# Designing a minibinder for Halanaerobium CheW

The target, the CheW protein of Halanaerobium: MATTQERLDLDDAKNQNGKKHGQTQYIVFNIGEEEYGIEIEYTREIIKSAQITNVPNTDEHVVGVINLRGIIVPVVDLHSRFEIDQDSGSFDEDEQRTITVEVNNMLLGIQVDHIEGIVWLEEDSITPAPDVESNLRQDYLRGVCARDEDHLLILLDLEKTLFTQ

The starting binder: PKPEDMTYAELFQKFVENAKENPVEVLDPDGKEYPSGLEDYSPEEWEELKEQFEDLLEFLGFKPKEEQ

Predicted complex (target, then binder):
């Protein structure tokens, strides 16, 4: 289960839309050893574990679907899209979570290896995607933010990450 | 059979069984598991759910085994 702090932080962010005076709030998570962020405004729920009904298709990032209170929610895993080996992470399997997001009036779940937490970022602290030196395709990035001298947070453009071929 | 060898009907039945037997654990203020939400569907509601399921799977690129 996620910690009590994760639950409290998410509830507060949703009530405030995750925005105030030059700052935007992000949920921070891991795929492999890298940290990623998405704007809290797009998030809905965190699911600790769900039995996914596997759906075979040609798109490698789609895992399957789940039922969330009568809503059919597709679940994606971004390892292959980010060219990260499924086995390269250092997190225990019981730390895996599914973050549900709503984009383009569609609810999707994103499987992540671990949730670090929720942070406020100054918009001025974000290096825009065209200036980023990263292994990720430029299409998926909103930008990057250095959280400290040795730690880089990769901010995703959620629509492009989820719906680009 | 493997999922790629299934019809829409077979896959939908598996989805429904899974949803009822394995409710998701959602992290909310109550910390409670929720019921599936499928308990009292009318025949019309079941047909709508099935259509939504098939439409979503088609959107995701699923190609079912043809029924004979």
């Amino acid at each position: 289960m996620a910690t009590t702090q994760e639950r409290l932080d998410l509830d507060d962010a949703k009530n405030q839309n995750g925005k105030k005076h030059g700052q935007t709030q992000y949920i921070v998570f891991n795929i492999g050893e890298e940290e990623y962020g998405i704007e809290i405004e797009y998030t809905r729920e965190i699911i600790k574990s769900a039995q996914i009904t596997n759906v075979p298709n040609t798109d490698e990032h789609v895992v399957g679907v789940i039922n969330l209170r009568g809503i059919i929610v597709p679940v994606v895993d971004l390892h292959s899209r980010f060219e990260i080996d499924q086995d390269s992470g250092s997190f225990d399997e019981d730390e895996q979570r599914t973050i549900t997001v709503e984009v383009n009036n569609m609810l999707l779940g994103i499987q992540v290896d671990h949730i670090e937490g929720i942070v406020w970022l100054e918009e001025d602290s974000i290096t825009p995607a065209p200036d980023v030196e990263s292994n990720l395709r430029q299409d998926y990035l909103r930008g990057v933010c250095a959280r400290d001298e040795d730690h880089l947070l990769i901010l995703l453009d959620l629509e492009k990450t989820l719906f680009t071929q | 059979p493997k999922p790629e060898d299934m019809t829409y009907a077979e896959l939908f039945q598996k989805f429904v069984e899974n949803a009822k037997e394995n409710p998701v654990e959602v992290l909310d203020p109550d910390g409670k598991e929720y019921p599936s939400g499928l308990e009292d569907y009318s025949p019309e509601e079941w047909e709508e759910l099935k259509e939504q399921f098939e439409d979503l799977l088609e959107f995701l690129g699923f190609k079912p085994k043809e029924e004979q």

All structures and binding outcomes here come from computational prediction, and none has been measured.

## Variant 1

Does N18S+L27S+G37S+L38E in the binder weaken binding?

Yes, predicted binding falls sharply, so the starting design remains the current lead. There, N18 in the binder's first helix hydrogen-bonds to target T53 and the backbone of Q51, while L27 in its first strand pairs with the backbone of target I46. Binder loop residues G37 and L38 only graze the surface around target G70.

The variant has no reliable modelled placement. Serine may be too short to replace N18, and glutamate adds a charge at the interface rim, but no single mutation can be blamed.

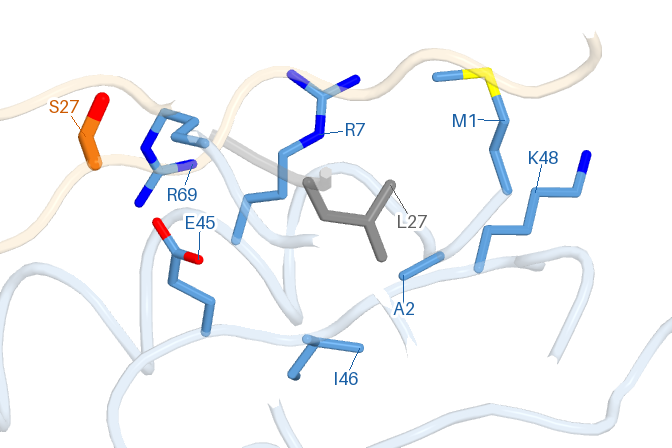
L27S, overlaid on the earlier pose near target I46 and K48, with the old side chain gray, the new one orange and target residues blue. Dashes in these pictures mark polar contacts in a single prediction; the discussion ignores those that don't recur across predictions.

## Variant 2

What does S36N+G37W do to binding?

It greatly weakens predicted binding and is discarded. In the current lead, S36 in the second strand makes backbone hydrogen bonds to target N67 and G70. Its neighbour G37 can adopt backbone angles that other residues find difficult. A bulky tryptophan might distort or crowd this stretch, although the variant's position is too uncertain to confirm that, and the asparagine could also contribute.

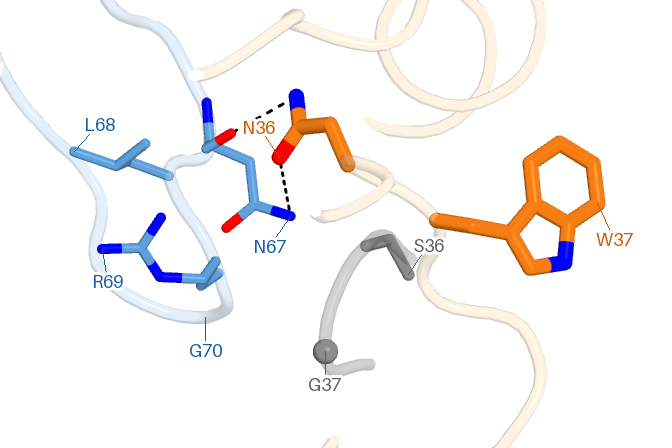
S36N+G37W beside target N67, L68, R69 and G70.

## Variant 3

What is the call on F15L+L38I: keep, cut, or indifferent?

Cut; modelled binding worsens. F15, in the binder's first helix, nestles against target T53, V65, I66, N67 and I72, whereas binder L38 makes only glancing contact. Leucine is still hydrophobic but probably fills this broad patch less well than an aromatic ring. That is an inference, since the mutations come together and no dependable bound structure emerges.

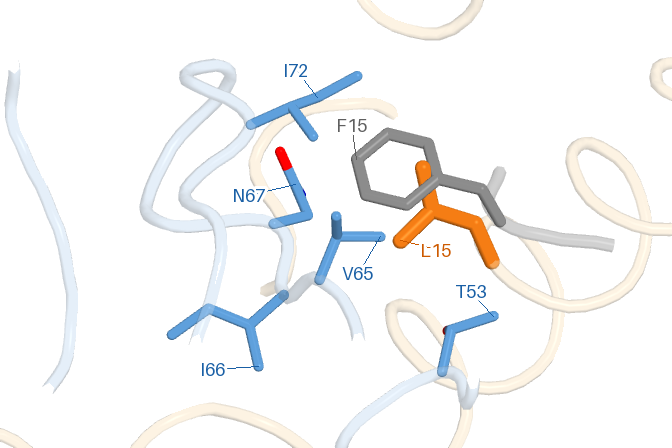
F15L among target T53, V65, I66, N67 and I72.

## Variant 4

What verdict would you give S36V+L38Y+L49V for binding the target?

Unfavourable; predicted binding goes down, and the current lead stays. Binder S36 and L38 lie beside target N67 and G70, and L49 in the binder's second helix rests on target I72. The variant cannot be placed with confidence. Branching at position 36 or bulk at 38 could disturb the nearby backbone hydrogen bonds, and the shorter V49 may fail to reach the target.

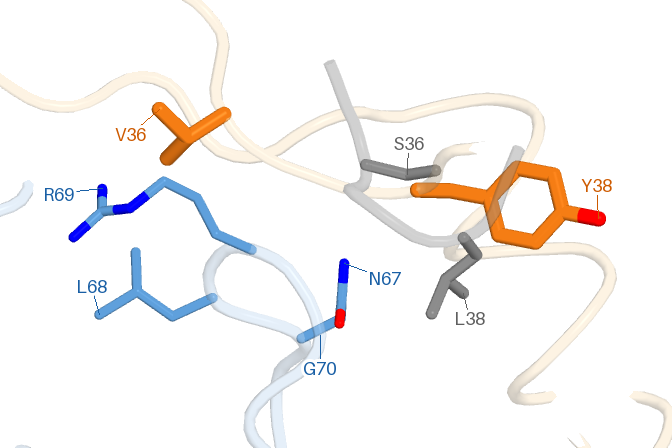
S36V+L38Y, overlaid on the earlier pose beside target N67 through G70.

## Variant 5

Does A19Q+L27G weaken binding?

Yes, it is predicted to, and neither mutation is kept. In the current lead, A19 in the first helix sits against target N67, where glutamine may not fit. Binder L27 touches target I46 and K48, and glycine both removes that side chain and tends to loosen a strand. Either effect is plausible, but there is no trustworthy bound structure to distinguish them.

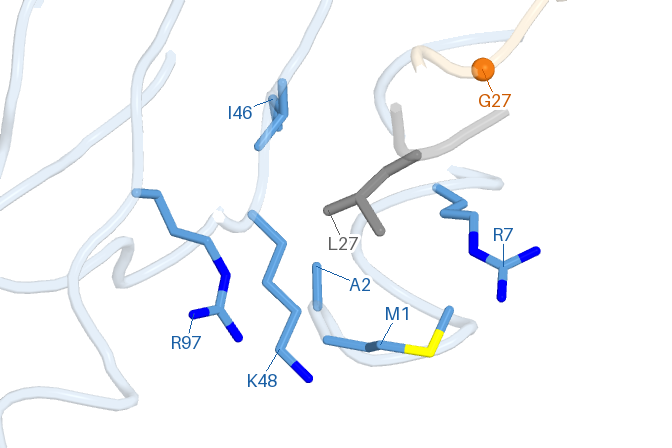
L27G, overlaid on the earlier pose near target I46, K48 and R97.

## Variant 6

What does P3L+E25W+F53V+F59N do to binding?

It severely weakens computed binding, and the variant is dropped. In the current lead, P3 touches target P56 and E25 pairs with the backbone of target K48. From the binder's second helix, F53 and F59 cover target I72 and M106, respectively. The variant finds no convincing position. Removing both rings probably costs hydrophobic packing, though the other mutations may share responsibility.

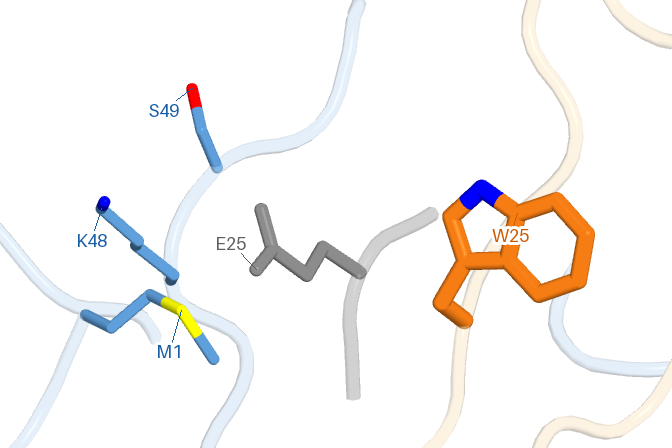
E25W, overlaid on the earlier pose beside target K48 and S49.

## Variant 7

Should we keep D28E+L56Y+F62L, cut it, or be indifferent?

Cut it; binding is expected to worsen. Binder D28 has no consistent target partner, but L56 in the second helix lies against target I72 and P74, and binder loop residue F62 meets target V55 and P56. Tyrosine brings bulk and a hydroxyl to one nonpolar patch, while leucine offers less surface to the other. Both may fit poorly, although the new contacts cannot be reliably modelled.

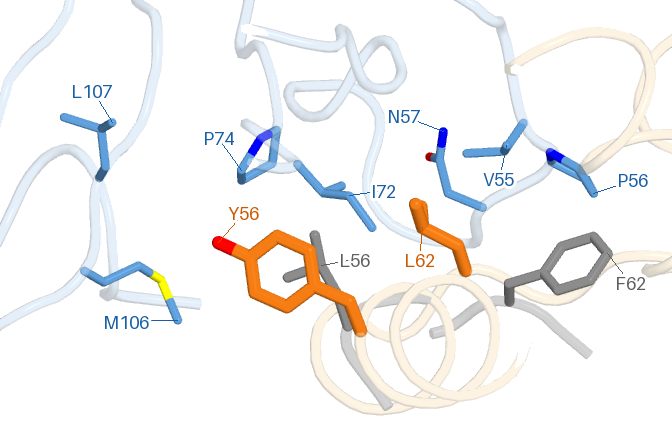
L56Y+F62L near target V55, P56, I72 and P74.

## Variant 8

What is the verdict on E4R+L11I+A19T+L60Y?

Unfavourable; computed binding declines, so the starting design still leads. Its E4 touches target P56, its L11 skims target T53 and N54, and its A19 meets target N67. Its L60, in the second helix, sits against target V62 and P74.

The variant's placement is unresolved. Threonine, like glutamine earlier, may be too large at position 19, but crowding by Y60 or the charge reversal at position 4 could also explain the loss.

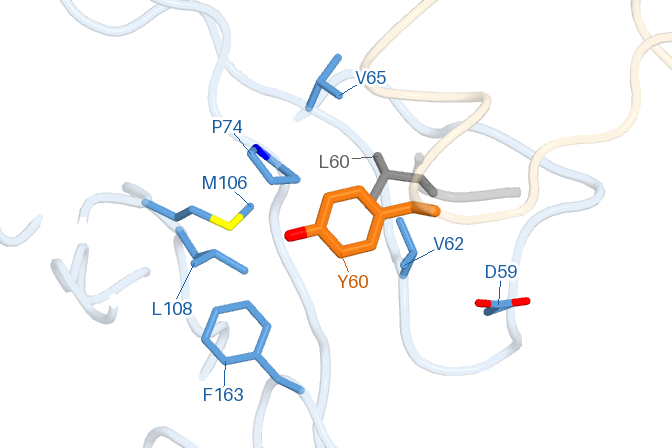
L60Y near target V62, V65, P74 and M106.

## Variant 9

Does F15Q+N22S+D28Q weaken binding?

Yes, by a large margin in the prediction, so it is set aside. In the current lead, loop residue N22 touches target Q51, and D28 lacks a steady partner. The likeliest cause is F15Q, which offers a polar amide to the largely hydrophobic patch around target V65, I66 and I72. This agrees with variant 3, although again the mutation is not isolated and no reliable complex emerges.

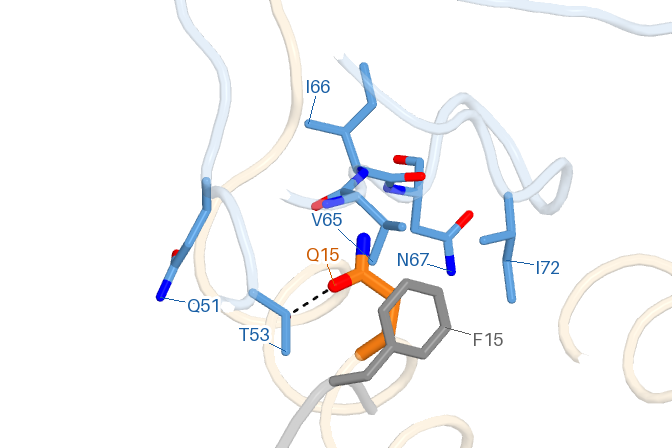
F15Q among target T53, V65, I66, N67 and I72.

## Variant 10

What does V24A+L27S+P29K+L49F do to binding?

It strengthens predicted binding, and this variant becomes the current lead. In the binder's second helix, F49 keeps leucine's contact with target I72 and also reaches G70. In the first strand, binder S27 retains the backbone pairing with target I46 and trades packing against K48 for a hydrogen bond to target R97.

Binder A24 only brushes target A50, where valine rested, while binder E25 gains a hydrogen bond to target S49. Binder position 29 has no steady contact before or after. Wider aromatic coverage and the new hydrogen bonds plausibly help, but the credit belongs to the combination.

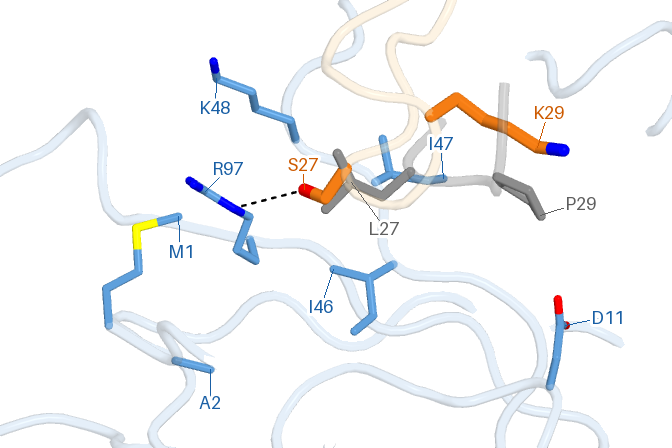
L27S+P29K with target I46, I47, K48 and R97.

## Variant 11

What is your call on N22H+S27D: keep, cut, or indifferent?

Keep; modelled binding improves, and both mutations enter the current lead. Binder H22 lies against target Q51, as asparagine did. Binder D27 preserves the backbone bond to target I46, adds packing against K48 and R97, and replaces serine's hydrogen bond to R97 with a salt bridge. A negative charge seems suited to these basic target residues, although histidine may contribute too.

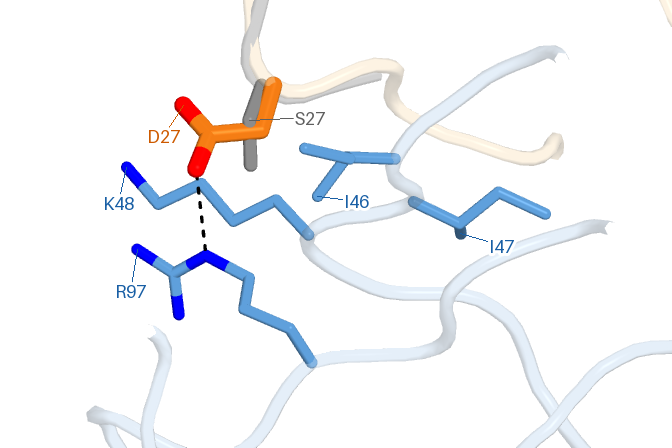
S27D beside target I46, K48 and R97.

## Variant 12

What verdict would you give E25D+L38V?

Unfavourable; predicted binding drops, and the current lead is unchanged. Binder D25 still pairs with the backbones of target K48 and S49, but loses the additional hydrogen bond that E25 makes to S49. Aspartate has the same charge and is one methylene shorter, so reach may be the problem. Binder V38 grazes target N67 and G70 just as leucine did, though a subtler cost there remains possible.

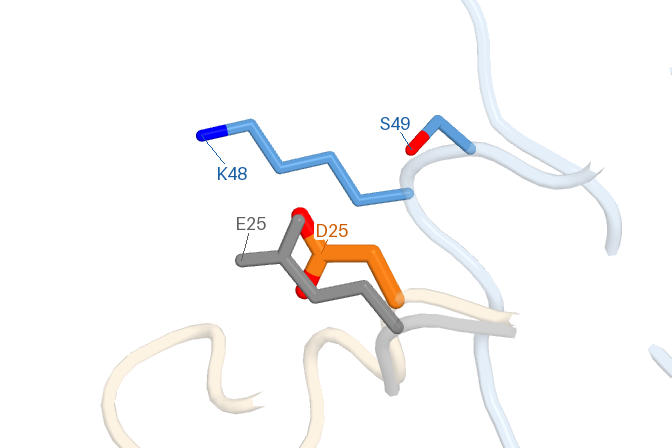
E25D beside target K48 and S49.

## Variant 13

Does F15S+N18S+V26W+G61E weaken binding?

Yes, computed binding is far weaker, and none of these mutations carries forward. The serines remove the binder's ring from the patch around target V65 and replace the asparagine that hydrogen-bonds to target T53. Binder V26 and G61, which lightly touch the target near I46 and N57 respectively, both grow much larger. With no credible placement for the variant, a weakened first-helix contact is a reasonable guess, and crowding is another.

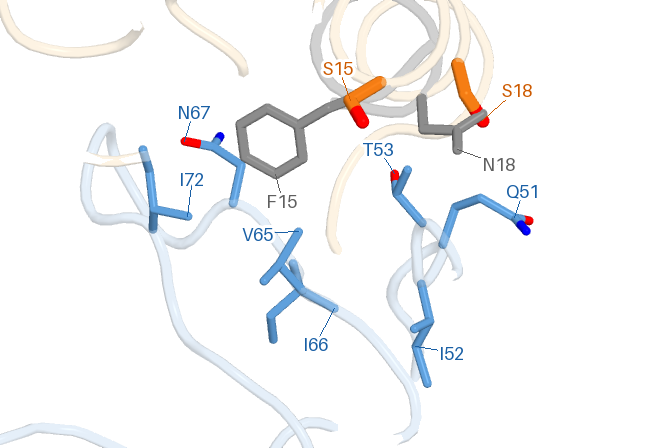
F15S+N18S, overlaid on the earlier pose near target Q51, T53, V65 and I72.

## Variant 14

What does P3I+Y41A+F49L do to binding?

It weakens binding in the model, so the current lead stands. Returning binder position 49 to leucine keeps contact with target I72 but gives up G70. Y41A, in a binder loop, removes a light touch on that same glycine. Binder I3 reaches target N54 as well as P56, apparently without compensating. Together with variant 10, this suggests that covering target G70 is useful.

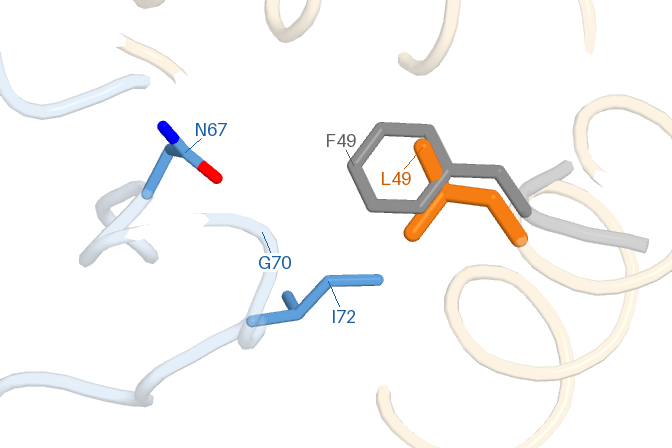
F49L near target N67, G70 and I72.

## Variant 15

Is D27S+P35L+E58K one to keep, cut, or treat with indifference?

Keep; predicted binding improves, making this the current lead. Binder S27 retains the backbone bond to target I46 but loses aspartate's packing and its salt bridge to target R97. P35L, in the second strand, gives up a faint contact with target R69, and position 58 in the second helix has no steady target partner either way.

Nearby, binder V26 now settles against target E45 and L68, and binder S36 exchanges its backbone bond with target G70 for a hydrogen bond to the backbone of R69. Contacts at the mutated positions do not explain the gain. A small rearrangement may, and the salt bridge appears dispensable in this setting.

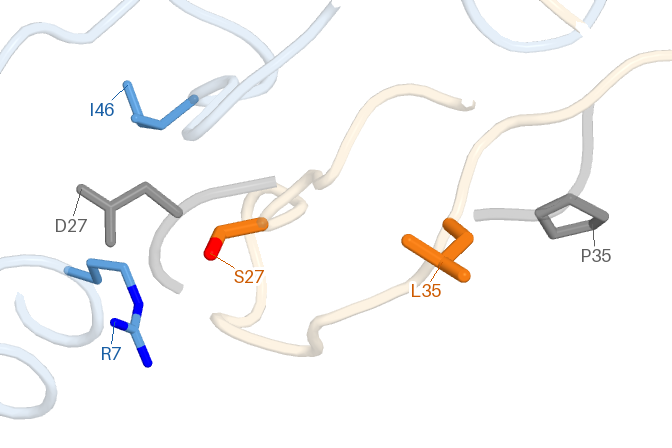
D27S+P35L with target R7 and I46, the earlier binder overlaid on the variant's pose.

## Variant 16

How would you judge Y41S+F53I for binding the target?

Unfavourable; predicted binding falls steeply, and the variant is rejected. In the current lead, F53 presses on target I72 and Y41 skims target G70. The variant has no dependable bound position. Both rings may support the binder's own fold as well as this interface. Each has been made smaller in an earlier losing variant, but neither has been tested alone.

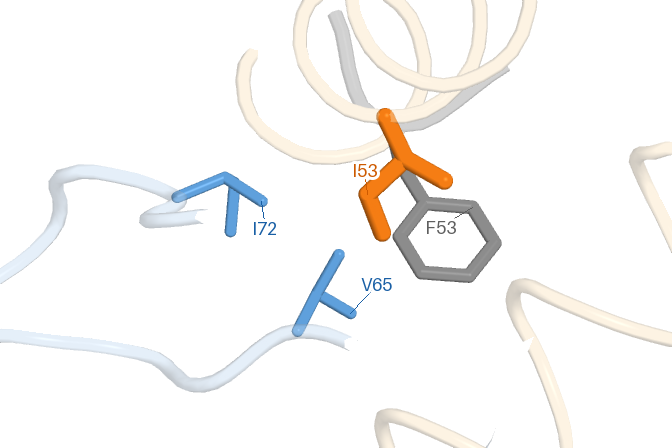
F53I near target V65 and I72.

## What CheW wants from a binder

The best design is variant 15, with this sequence: PKPEDMTYAELFQKFVENAKEHPAEVSDKDGKEYLSGLEDYSPEEWEEFKEQFEDLLKFLGFKPKEEQ

It differs from the start by N22H+V24A+L27S+P29K+P35L+L49F+E58K. Its predicted binding is far better, and its interface is modelled with confidence.

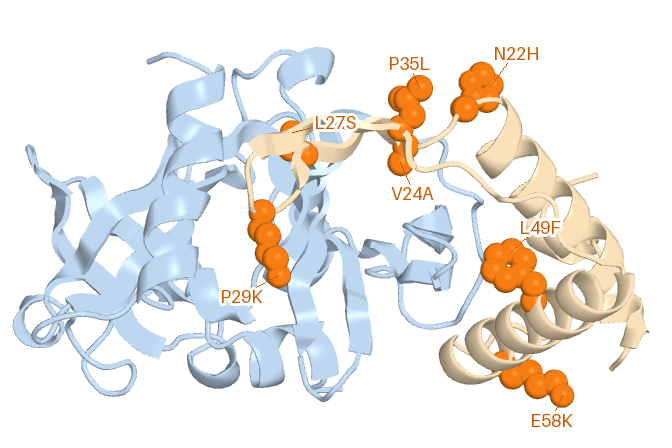
The whole final complex, with the target pale blue, the binder pale orange and side chains that differ from the start as orange spheres.

The predictions favour broad hydrophobic coverage around target I72. Binder F15 spans the patch from target T53 to I72, binder F49 covers target G70 and I72, and binder F53 and L56 join them. The binder's L57, F59, L60 and F62 extend this nonpolar face over target V55, P56, P74 and M106.

Alongside that face, the models favour a binder strand paired with the backbones of target I46, K48 and S49. Glutamate appears to have the reach needed at binder position 25, while a small polar residue suits position 27 and need not be charged. Asparagine at 18 supplies a hydrogen bond to target T53, and the small binder residues A19, S36 and G37 sit close to target N67.

Because every variant combines mutations, these preferences remain inferences. The predictions argue against shrinking the binder's interface aromatics or making them polar, substituting tyrosine for L56 or L60, placing glycine at 27, and adding bulk at 19, 36 or 37.